The target was the small ribosomal subunit protein bS6 from Candidatus Acidulodesulfobacterales: MTKGGILKNNIFSDINHNFPRKYETVIIINPDLDDSQYNQFIEKIKGIIVKENAEIISISDWGLRKLSYEIKKISKGRYVVIHFLAKSNVVAELERNLRNIEDCLRYQTVLFTNDLESSKEEAVNV

The starting binder was a nanobody, numbered here sequentially along its chain: EVQLVESGGGLVQPGGSLRLSCAASGSIYNVLTKAWYRQAPGKGRELVAGINSNGITYYADSVKGRFTISRDNAKNTLYLQMNSLRPEDTAVYYCAFLIYRRSTGRYYRYWGQGTLVTVSS

Computed backbone of the complex, before any changes:
């Protein structure tokens, strides 16, 4: 018999029995939005995610990029990548809203199941 | 080890203001988000406001325009300025840090013990 109570009672498993998961949503946005319209779009997305107690880890503006094929006769789009910590119901609600937003040309959400941050240690915010 | 200590709660009249503080100490690195949650009697804990490592803020609809989250990285302190307080804001307010631990590859949420805010005439 081992004193492996910590290993068998891994505090991570207790934390994880209803643990939210990290998702990545990539959004392709109408490139013709001005800064004000872009900010309104982003604030709307933030509100949808937060409504269900999800937390926003990052919002990365990858800027204007050429599409591999046209969407609504548009050959470029503004790419935004959002990482958030949420339960799966938040993904369904986010995608339902994105489907109905005219300036959202395309969206895709994937679950982060691997540890992309494992090779990197971020400094404490000063 | 991470220790979070909230302060600044109290009794205030409707329409009043309070400023909550959260002092953080210990092994504070790889902090992805800092957030305020609240829990009213008989209800679940809900997100009030958050700020990520790049300074992007987000708010619950019920507090947007009235509450402002901010941080002082030099003091390792998180703040919540609460204006135009209403009786429905009555709750225990908790500070929370979301931290990534490279050694385990997992996300951990650390909590303070909470500070009570009562909004009552």
């Amino acid at each position: 018999m081992t004193k492996g109570g910590i290993l068998k009672n891994n505090i991570f498993s207790d934390i994880n029995h209803n643990f939210p998961r990290k998702y990545e949503t990539v959004i392709i946005i109408n490139p013709d939005l001005d800064d004000s319209q872009y900010n309104q779009f982003i604030e709307k997305i933030k509100g949808i995610i937060v409504k269900e107690n999800a937390e926003i880890i990052s919002i990365s503006d990858w800027g204007l990029r050429k599409l591999s094929y046209e969407i609504k006769k548009i050959s470029k789009g503004r790419y935004v990548v959002i990482h958030f910590l949420a339960k799966s119901n938040v993904v369904a609600e986010l995608e339902r809203n994105l489907r109905n937003i005219e300036d959202c040309l395309r969206y895709q959400t994937v679950l982060f199941t691997n540890d992309l941050e494992s090779s990197k240690e971020e400094a404490v915010n000063v | 080890e991470v220790q979070l200590v909230e302060s600044g709660g109290g009794l205030v009249q409707p329409g009043g203001s309070l400023r909550l503080s959260c002092a953080a100490s210990g092994s504070i690195y790889n902090v992805l988000t800092k957030a305020w949650y609240r829990q009213a009697p008989g209800k679940g804990r809900e997100l009030v406001a958050g700020i990520n490592s790049n300074g992007i803020t987000y708010y619950a609809d019920s507090v947007k325009g009235r509450f402002t989250i901010s941080r002082d990285n030099a003091k390792n302190t998180l703040y919540l300025q609460m204006n135009s307080l209403r009786p429905e804001d009555t709750a225990v307010y908790y500070c929370a840090f979301l931290i990534y631990r490279r050694s385990t590859g997992r996300y951990y949420r650390y909590w303070g013990q909470g500070t009570l805010v009562t909004v009552s005439s």

The site centred on a target strand running from Glu55 to Ser60, where an acidic side chain lay beside the hydrophobic Ile56, Ile57 and Ile59. Around it were Leu85, the loop residue Asn53 and a helix bearing Lys46 and Val50.

Every structure and outcome here came from computational prediction and assessment of the interface, with nothing measured. Each candidate was built on the best design so far, the template, and compared with it.

## Candidate 1

We began with T33S and L98W. The binder's Thr33, in CDR1, hydrogen-bonded to target Glu55 and lay against Ile57, while Leu98 in CDR3 touched target Ile57 and Leu85.

Predicted binding was weaker, and the starting design remained the template. No reliable pose emerged, so the lost methyl group and the added ring could not be judged separately.

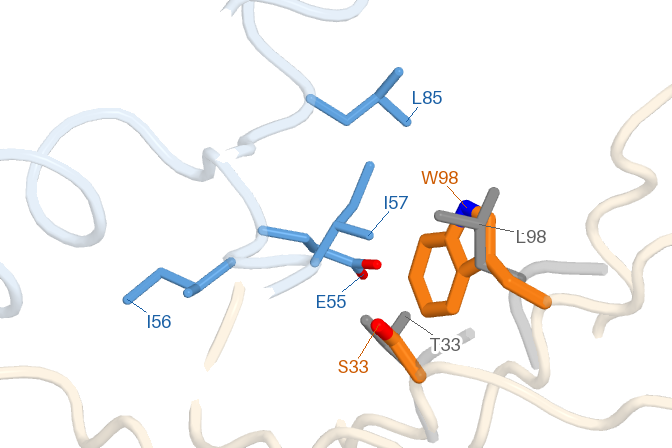
T33S and L98W near target Glu55, Ile57 and Leu85, with old side chains gray, new ones orange and target residues blue. In every panel, a dashed line is a polar contact in that particular model; some don't hold up in repeat predictions, and the text doesn't count them.

## Candidate 2

Next came N52T and T57S, both in CDR2. The binder's Asn52 rested on target Ile57 and hydrogen-bonded to its backbone, and Thr57 bonded through its own backbone to target Lys46.

The result was a large predicted gain, and this became the template. In a shifted pose, Thr52 packed against both Ile56 and Ile57 of the target, and Ser57 kept the bond to Lys46. The binder's Thr33 now leaned on Glu55 without hydrogen-bonding to it. Threonine's methyl group plausibly suited the isoleucines, although either change could have contributed.

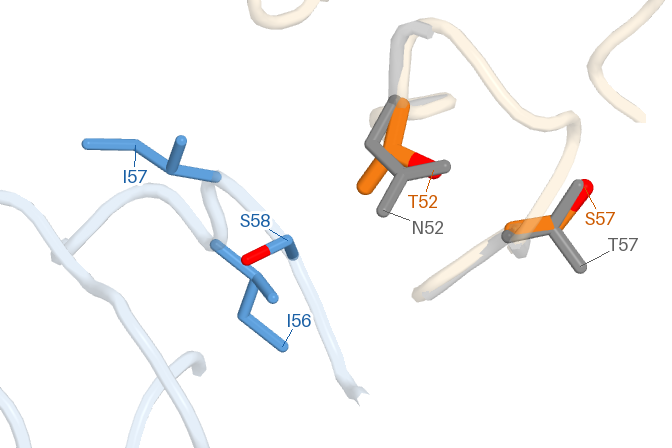
N52T and T57S beside target Ile56, Ile57 and Ser58.

## Candidate 3

A35Y and Y100W enlarged two binder residues. Ala35 in CDR1 only grazed target Glu55, and Tyr100 in CDR3 only grazed Asp115.

Predicted binding was much weaker. Tyr35 did hydrogen-bond to Glu55, Trp100 lay against target Asp115 and Glu117, and binder Asn54 reached the backbone of target Ile59. But as the pose moved, the binder lost Thr33's packing on Glu55, Tyr37's bond to Glu55 and Leu47's backbone bond to Asn53. The new contacts apparently cost more than they supplied.

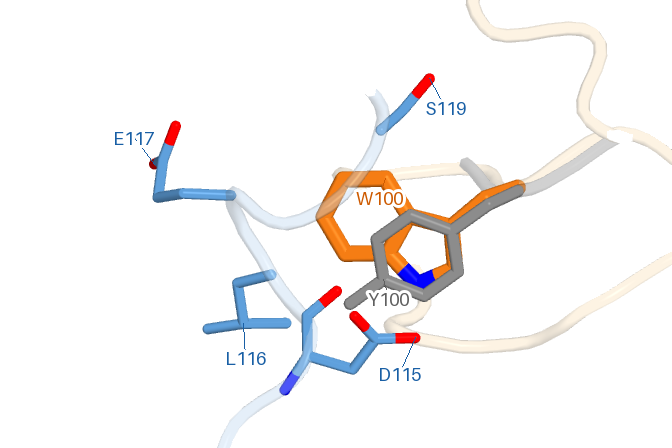
Y100W near target Asp115, Leu116 and Glu117.

## Candidate 4

This candidate combined Y58I and R109A. The binder's Tyr58, in CDR2, covered target Val50, Glu55 and Ile56 and hydrogen-bonded to the Ile56 backbone. Arg109 in CDR3 formed a salt bridge with Glu55.

A large predicted loss followed, with no trustworthy pose. Isoleucine has no hydroxyl and alanine no charge, so two polar anchors had probably gone at once.

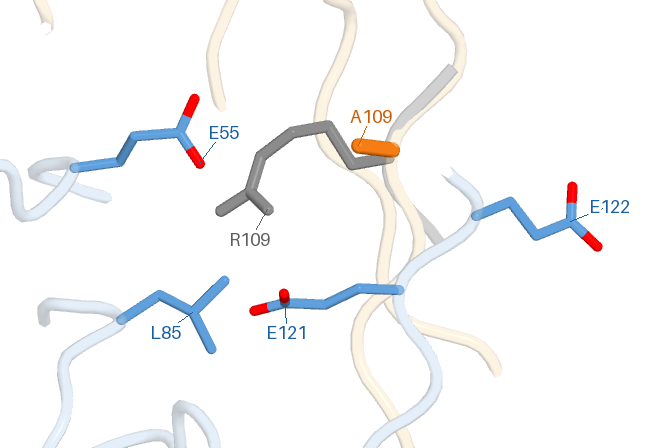
R109A near target Glu55, Leu85, Glu121 and Glu122.

## Candidate 5

T33Y and R106W introduced two aromatic rings. The binder's Thr33 touched target Glu55 and bonded to the Ile56 backbone, while Arg106 in CDR3 lay against target Lys120.

Binding was predicted to be far weaker, and the binder could not be placed with confidence. Tyrosine may have been too large for a position so close to the strand, though Trp106 could share the blame.

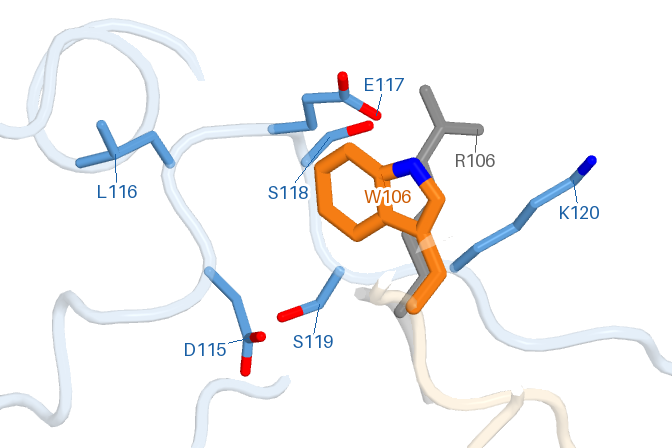
R106W beside the target stretch from Asp115 to Lys120.

## Candidate 6

The single change Y108E put an acid in place of a CDR3 tyrosine that had no consistent contact with the target.

Predicted binding was stronger, and Glu108 joined the template. The pose shifted, yet the glutamate made no lasting contact either, so the contacts did not explain the gain.

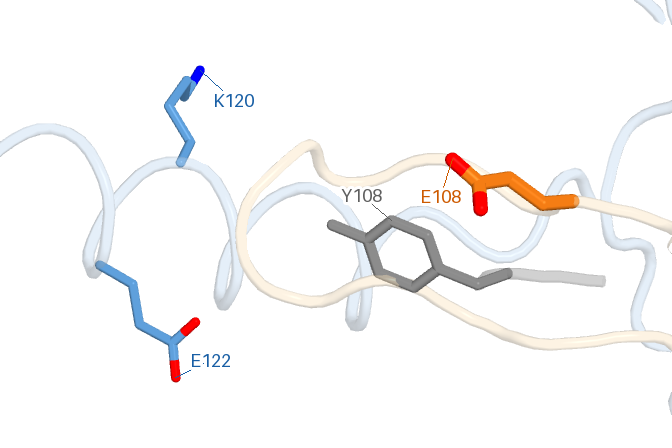
Y108E with target Lys120 and Glu122.

## Candidate 7

L98W now appeared alone. The binder's Leu98 still sat against target Ile57 and Leu85.

This brought a large predicted loss and left the pose uncertain. Tryptophan is much broader and more rigid than leucine, and on this template it seemed unable to settle into the same hydrophobic patch.

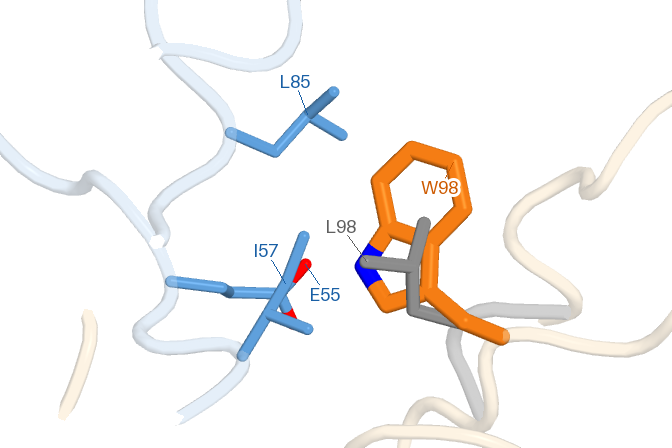
L98W near target Glu55, Ile57 and Leu85.

## Candidate 8

The pair T33S and L98W returned on the current template. Here the binder's Thr33 touched target Glu55 and bonded to the Ile56 backbone, and Leu98 met Ile57 and Leu85.

Predicted binding was much weaker, again without a dependable pose. A smaller residue at position 33 did not rescue the tryptophan, and serine's own effect remained unknown.

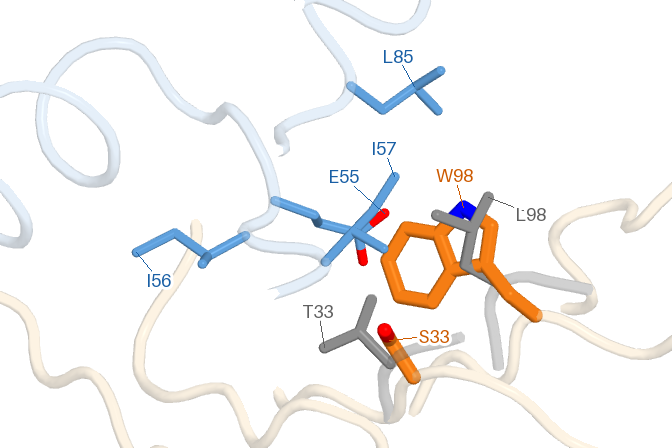
L98W and T33S near target Glu55, Ile56, Ile57 and Leu85.

## Candidate 9

Here L98W was paired with Y29T. The binder's Tyr29, in CDR1, had no persistent target contact, and Leu98 lay on target Ile57 and Leu85.

The pair gave a predicted gain, and both changes entered the template. In the shifted pose, Trp98 packed against target Pro20 and Leu85, while Thr29 merely brushed Glu122. Binder Leu32 also reached Leu85. Thr33 exchanged its bond to the target's Ile56 backbone for one to Glu55 and regained contact with Ile57.

Since L98W alone had weakened predicted binding on the same template, its effect depended on position 29. Perhaps the smaller threonine let the loops settle so that the ring could fit. Y29T was never tried alone.

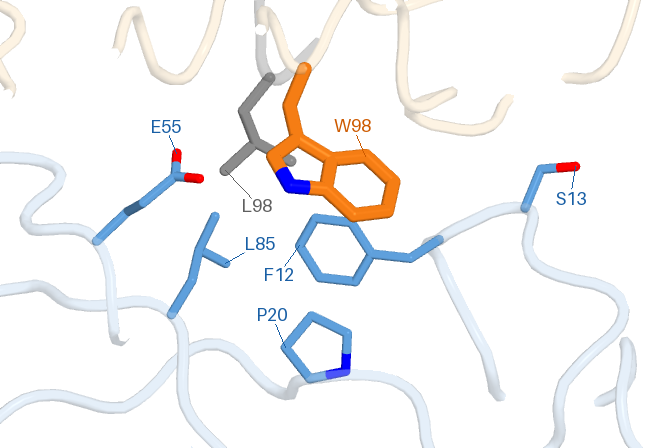
L98W among target Phe12, Pro20, Glu55 and Leu85.

## Candidate 10

L32G and Y58G removed two binder side chains. Leu32 in CDR1 touched target Ile57 and Leu85. Tyr58 spanned target Lys46, Val50, Glu55 and Ile56, with its hydrogen bond to the Ile56 backbone.

The predicted loss was large, and no credible pose was found. Glycine likely stripped away packing on both sides of the strand and may also have loosened the loops.

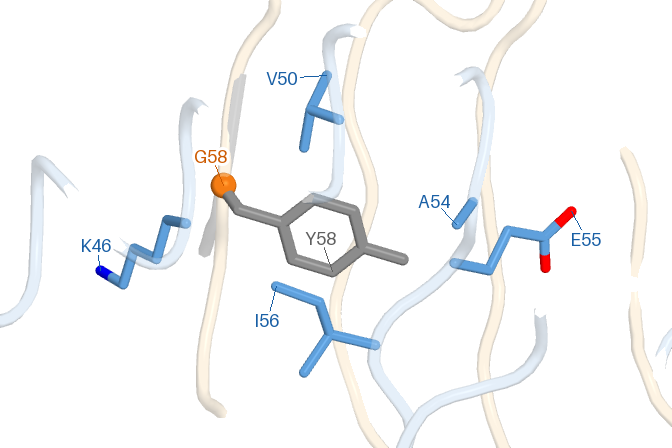
Y58G near target Lys46, Val50, Glu55 and Ile56.

## Candidate 11

L32I and R109V followed. The binder's Leu32 bridged target Ile57 and Leu85, and Arg109 paired with Glu55.

Predicted binding became far weaker. Ile32 kept Ile57 but missed Leu85, and Val109 only skimmed target Leu7. As the pose shifted, binder Tyr58 and Trp98 picked up contacts with Glu55. Thr33 traded its Glu55 bond and Ile57 packing for a bond to the target's Ile56 backbone, and Thr52 left target Ser58. Those new contacts apparently could not make up for a lost salt bridge and reduced packing.

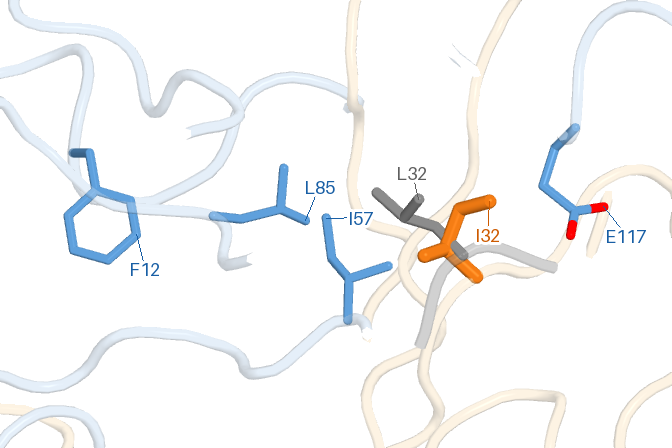
L32I near target Phe12, Ile57 and Leu85.

## Candidate 12

T52N restored the original asparagine in CDR2. The binder's Thr52 had been nestled against target Ile56, Ile57 and Ser58.

That one change caused a large predicted loss and left no reliable pose. It showed that this template depended on threonine, whose compact, partly nonpolar side chain probably fitted the strand better than an amide. It also suggested that N52T had contributed to the earlier gain.

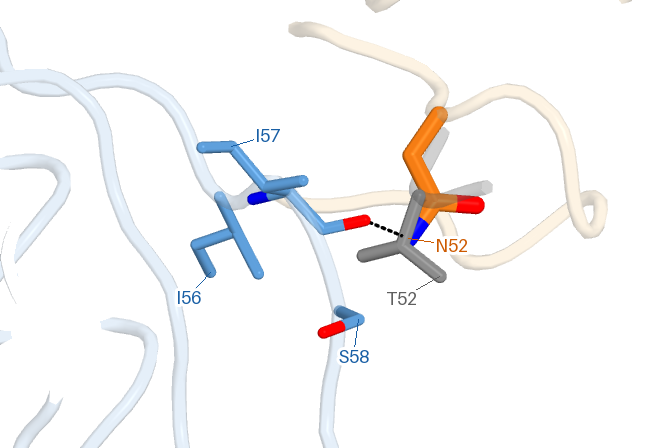
T52N beside target Ile56, Ile57 and Ser58.

## Candidate 13

T52P came with Y59R, also in CDR2. The binder's Thr52 contacted target Ile56 through Ser58, whereas Tyr59 had only slight contact with target Val50.

Binding was predicted to be much weaker, and the placement was uncertain. Proline lacks a backbone NH and restricts the chain, so it may have distorted CDR2. The arginine's part was unresolved.

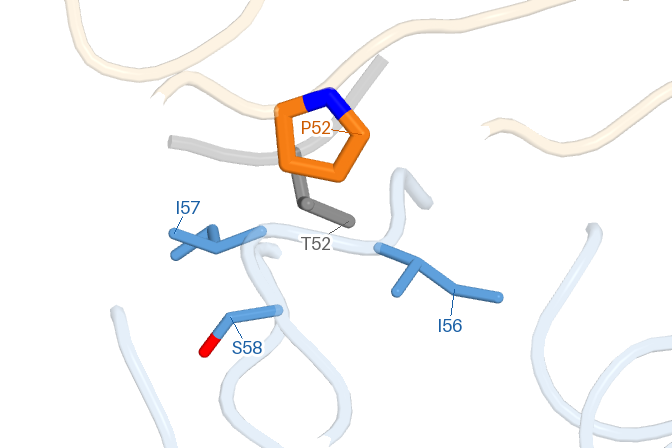
T52P beside target Ile56, Ile57 and Ser58.

## Candidate 14

The next changes were S53E and Y58W. The binder's Ser53, in CDR2, held the backbone of target Ile57 through both its own backbone and its side chain. Tyr58 lay across target Lys46, Val50, Glu55 and Ile56 and bonded to the Ile56 backbone.

A large predicted loss resulted, with the binder in a different pose. Glu53 made no steady contact, and Trp58 kept only its packing on Lys46 and Ile56. Losing both hydroxyl groups probably released the binder's grip on the target backbone.

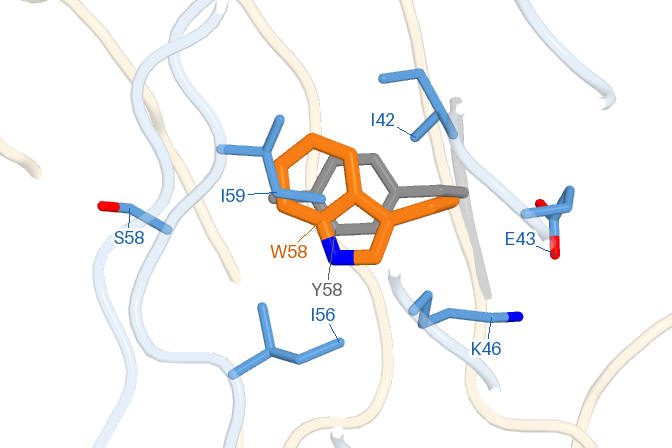
Y58W near target Glu43, Lys46, Ile56 and Ile59.

## Candidate 15

I28L was combined with T52K. The binder's Ile28, in CDR1, scarcely reached target Glu122, while Thr52 sat against Ile56, Ile57 and Ser58.

Predicted binding was far weaker, with no convincing pose. A long, charged lysine against the isoleucines was the likelier cause, although the two changes were not separated.

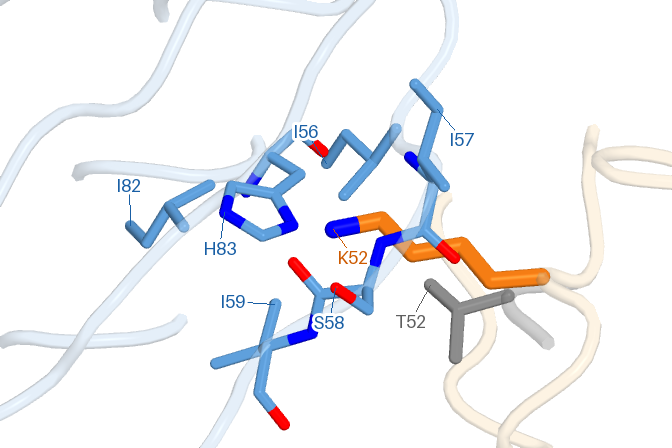
T52K near target Ile56, Ile57, Ser58 and Ile59.

## Candidate 16

N54Q and Y58F were chemically conservative changes in CDR2. The binder's Asn54 hydrogen-bonded to the backbone of target Ile59. Tyr58 bonded to that of Ile56 while covering Lys46, Val50 and Glu55.

The predicted loss was large, and no pose could be trusted. Glutamine extends the amide by one carbon, and phenylalanine keeps the ring but drops the hydroxyl. Either could have broken a bond that required precise geometry.

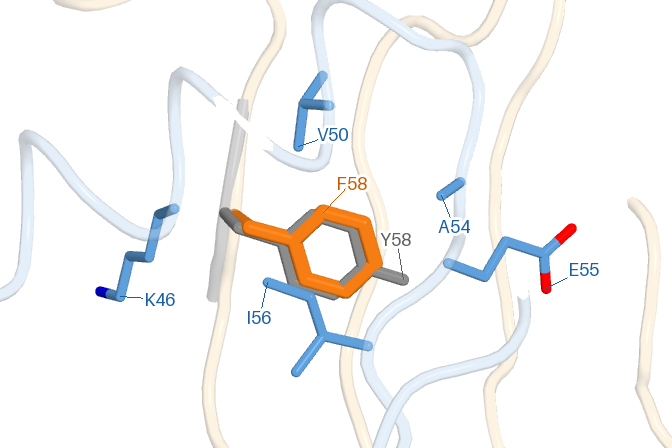
Y58F near target Lys46, Val50, Glu55 and Ile56.

## Candidate 17

This candidate carried T29L and I56Y. The binder's Thr29 lightly touched target Glu122, and its Ile56, in CDR2, packed against target Ile59.

Predicted binding was much weaker. The pose shifted, with Tyr56 still on Ile59 and Leu29 making no consistent contact. These contacts explained little, though a larger residue at position 29 might have undone the arrangement that accommodated Trp98.

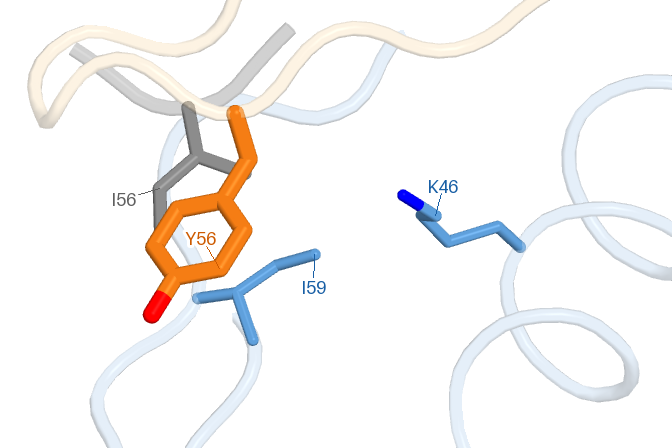
I56Y near target Lys46 and Ile59.

## Candidate 18

Y107L and R109S both altered CDR3. The binder's Tyr107 had no stable target contact in this template, while Arg109 held the salt bridge to Glu55.

The outcome was a large predicted loss. The binder adopted a different pose, in which Leu107 lay against target Pro20 and Ser109 had no steady partner. The missing charge pair was a plausible cause, as with the other replacements of Arg109.

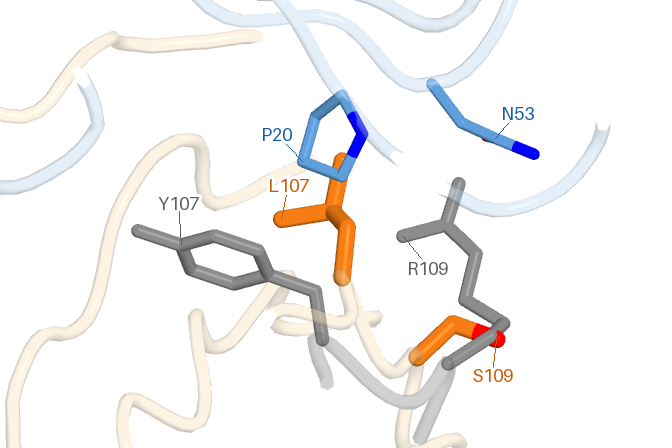
Y107L and R109S with target Pro20 and Asn53.

## What the target favored

The best design overall was candidate 9: EVQLVESGGGLVQPGGSLRLSCAASGSITNVLTKAWYRQAPGKGRELVAGITSNGISYYADSVKGRFTISRDNAKNTLYLQMNSLRPEDTAVYYCAFWIYRRSTGRYERYWGQGTLVTVSS

It carried Y29T, N52T, T57S, L98W and Y108E. Its predicted binding was much stronger than that of the start, and its interface was modelled with confidence.

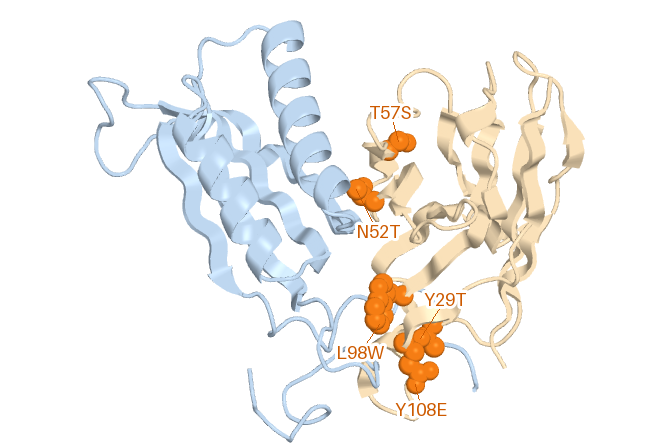
The final complex, with the target pale blue, the binder pale orange and the side chains that differ from the start shown as orange spheres.

The predictions favored a binder that surrounded target Glu55 with polar partners: hydroxyls at Thr33 and Tyr37 and a positive charge at Arg109. Along the same strand, they favored a compact threonine at binder position 52, with Ser53, Asn54 and Tyr58 hydrogen-bonding to the backbones of target Ile57, Ile59 and Ile56, respectively.

Hydrophobic packing completed the core, with binder Leu32 on target Ile57 and Leu85, Ile56 on Ile59, and Leu47 and Tyr58 on Val50. Trp98 covered target Pro20 and Leu85, but was favored only alongside Thr29. Glu108 helped without any steady contact. At the rim, binder Lys64 paired with target Glu43 and Arg106 bonded to the Asn10 backbone, though neither contact was tested alone.

The predictions argued against asparagine, proline or lysine at binder position 52, against replacing Tyr58 or Arg109, and against bulky rings at positions 33 and 35. Apart from the asparagine, each warning rested on paired changes. Overall, the favored binder kept its hydrogen bonds and salt bridge to the strand intact and added bulk only where the surrounding loops could accommodate it.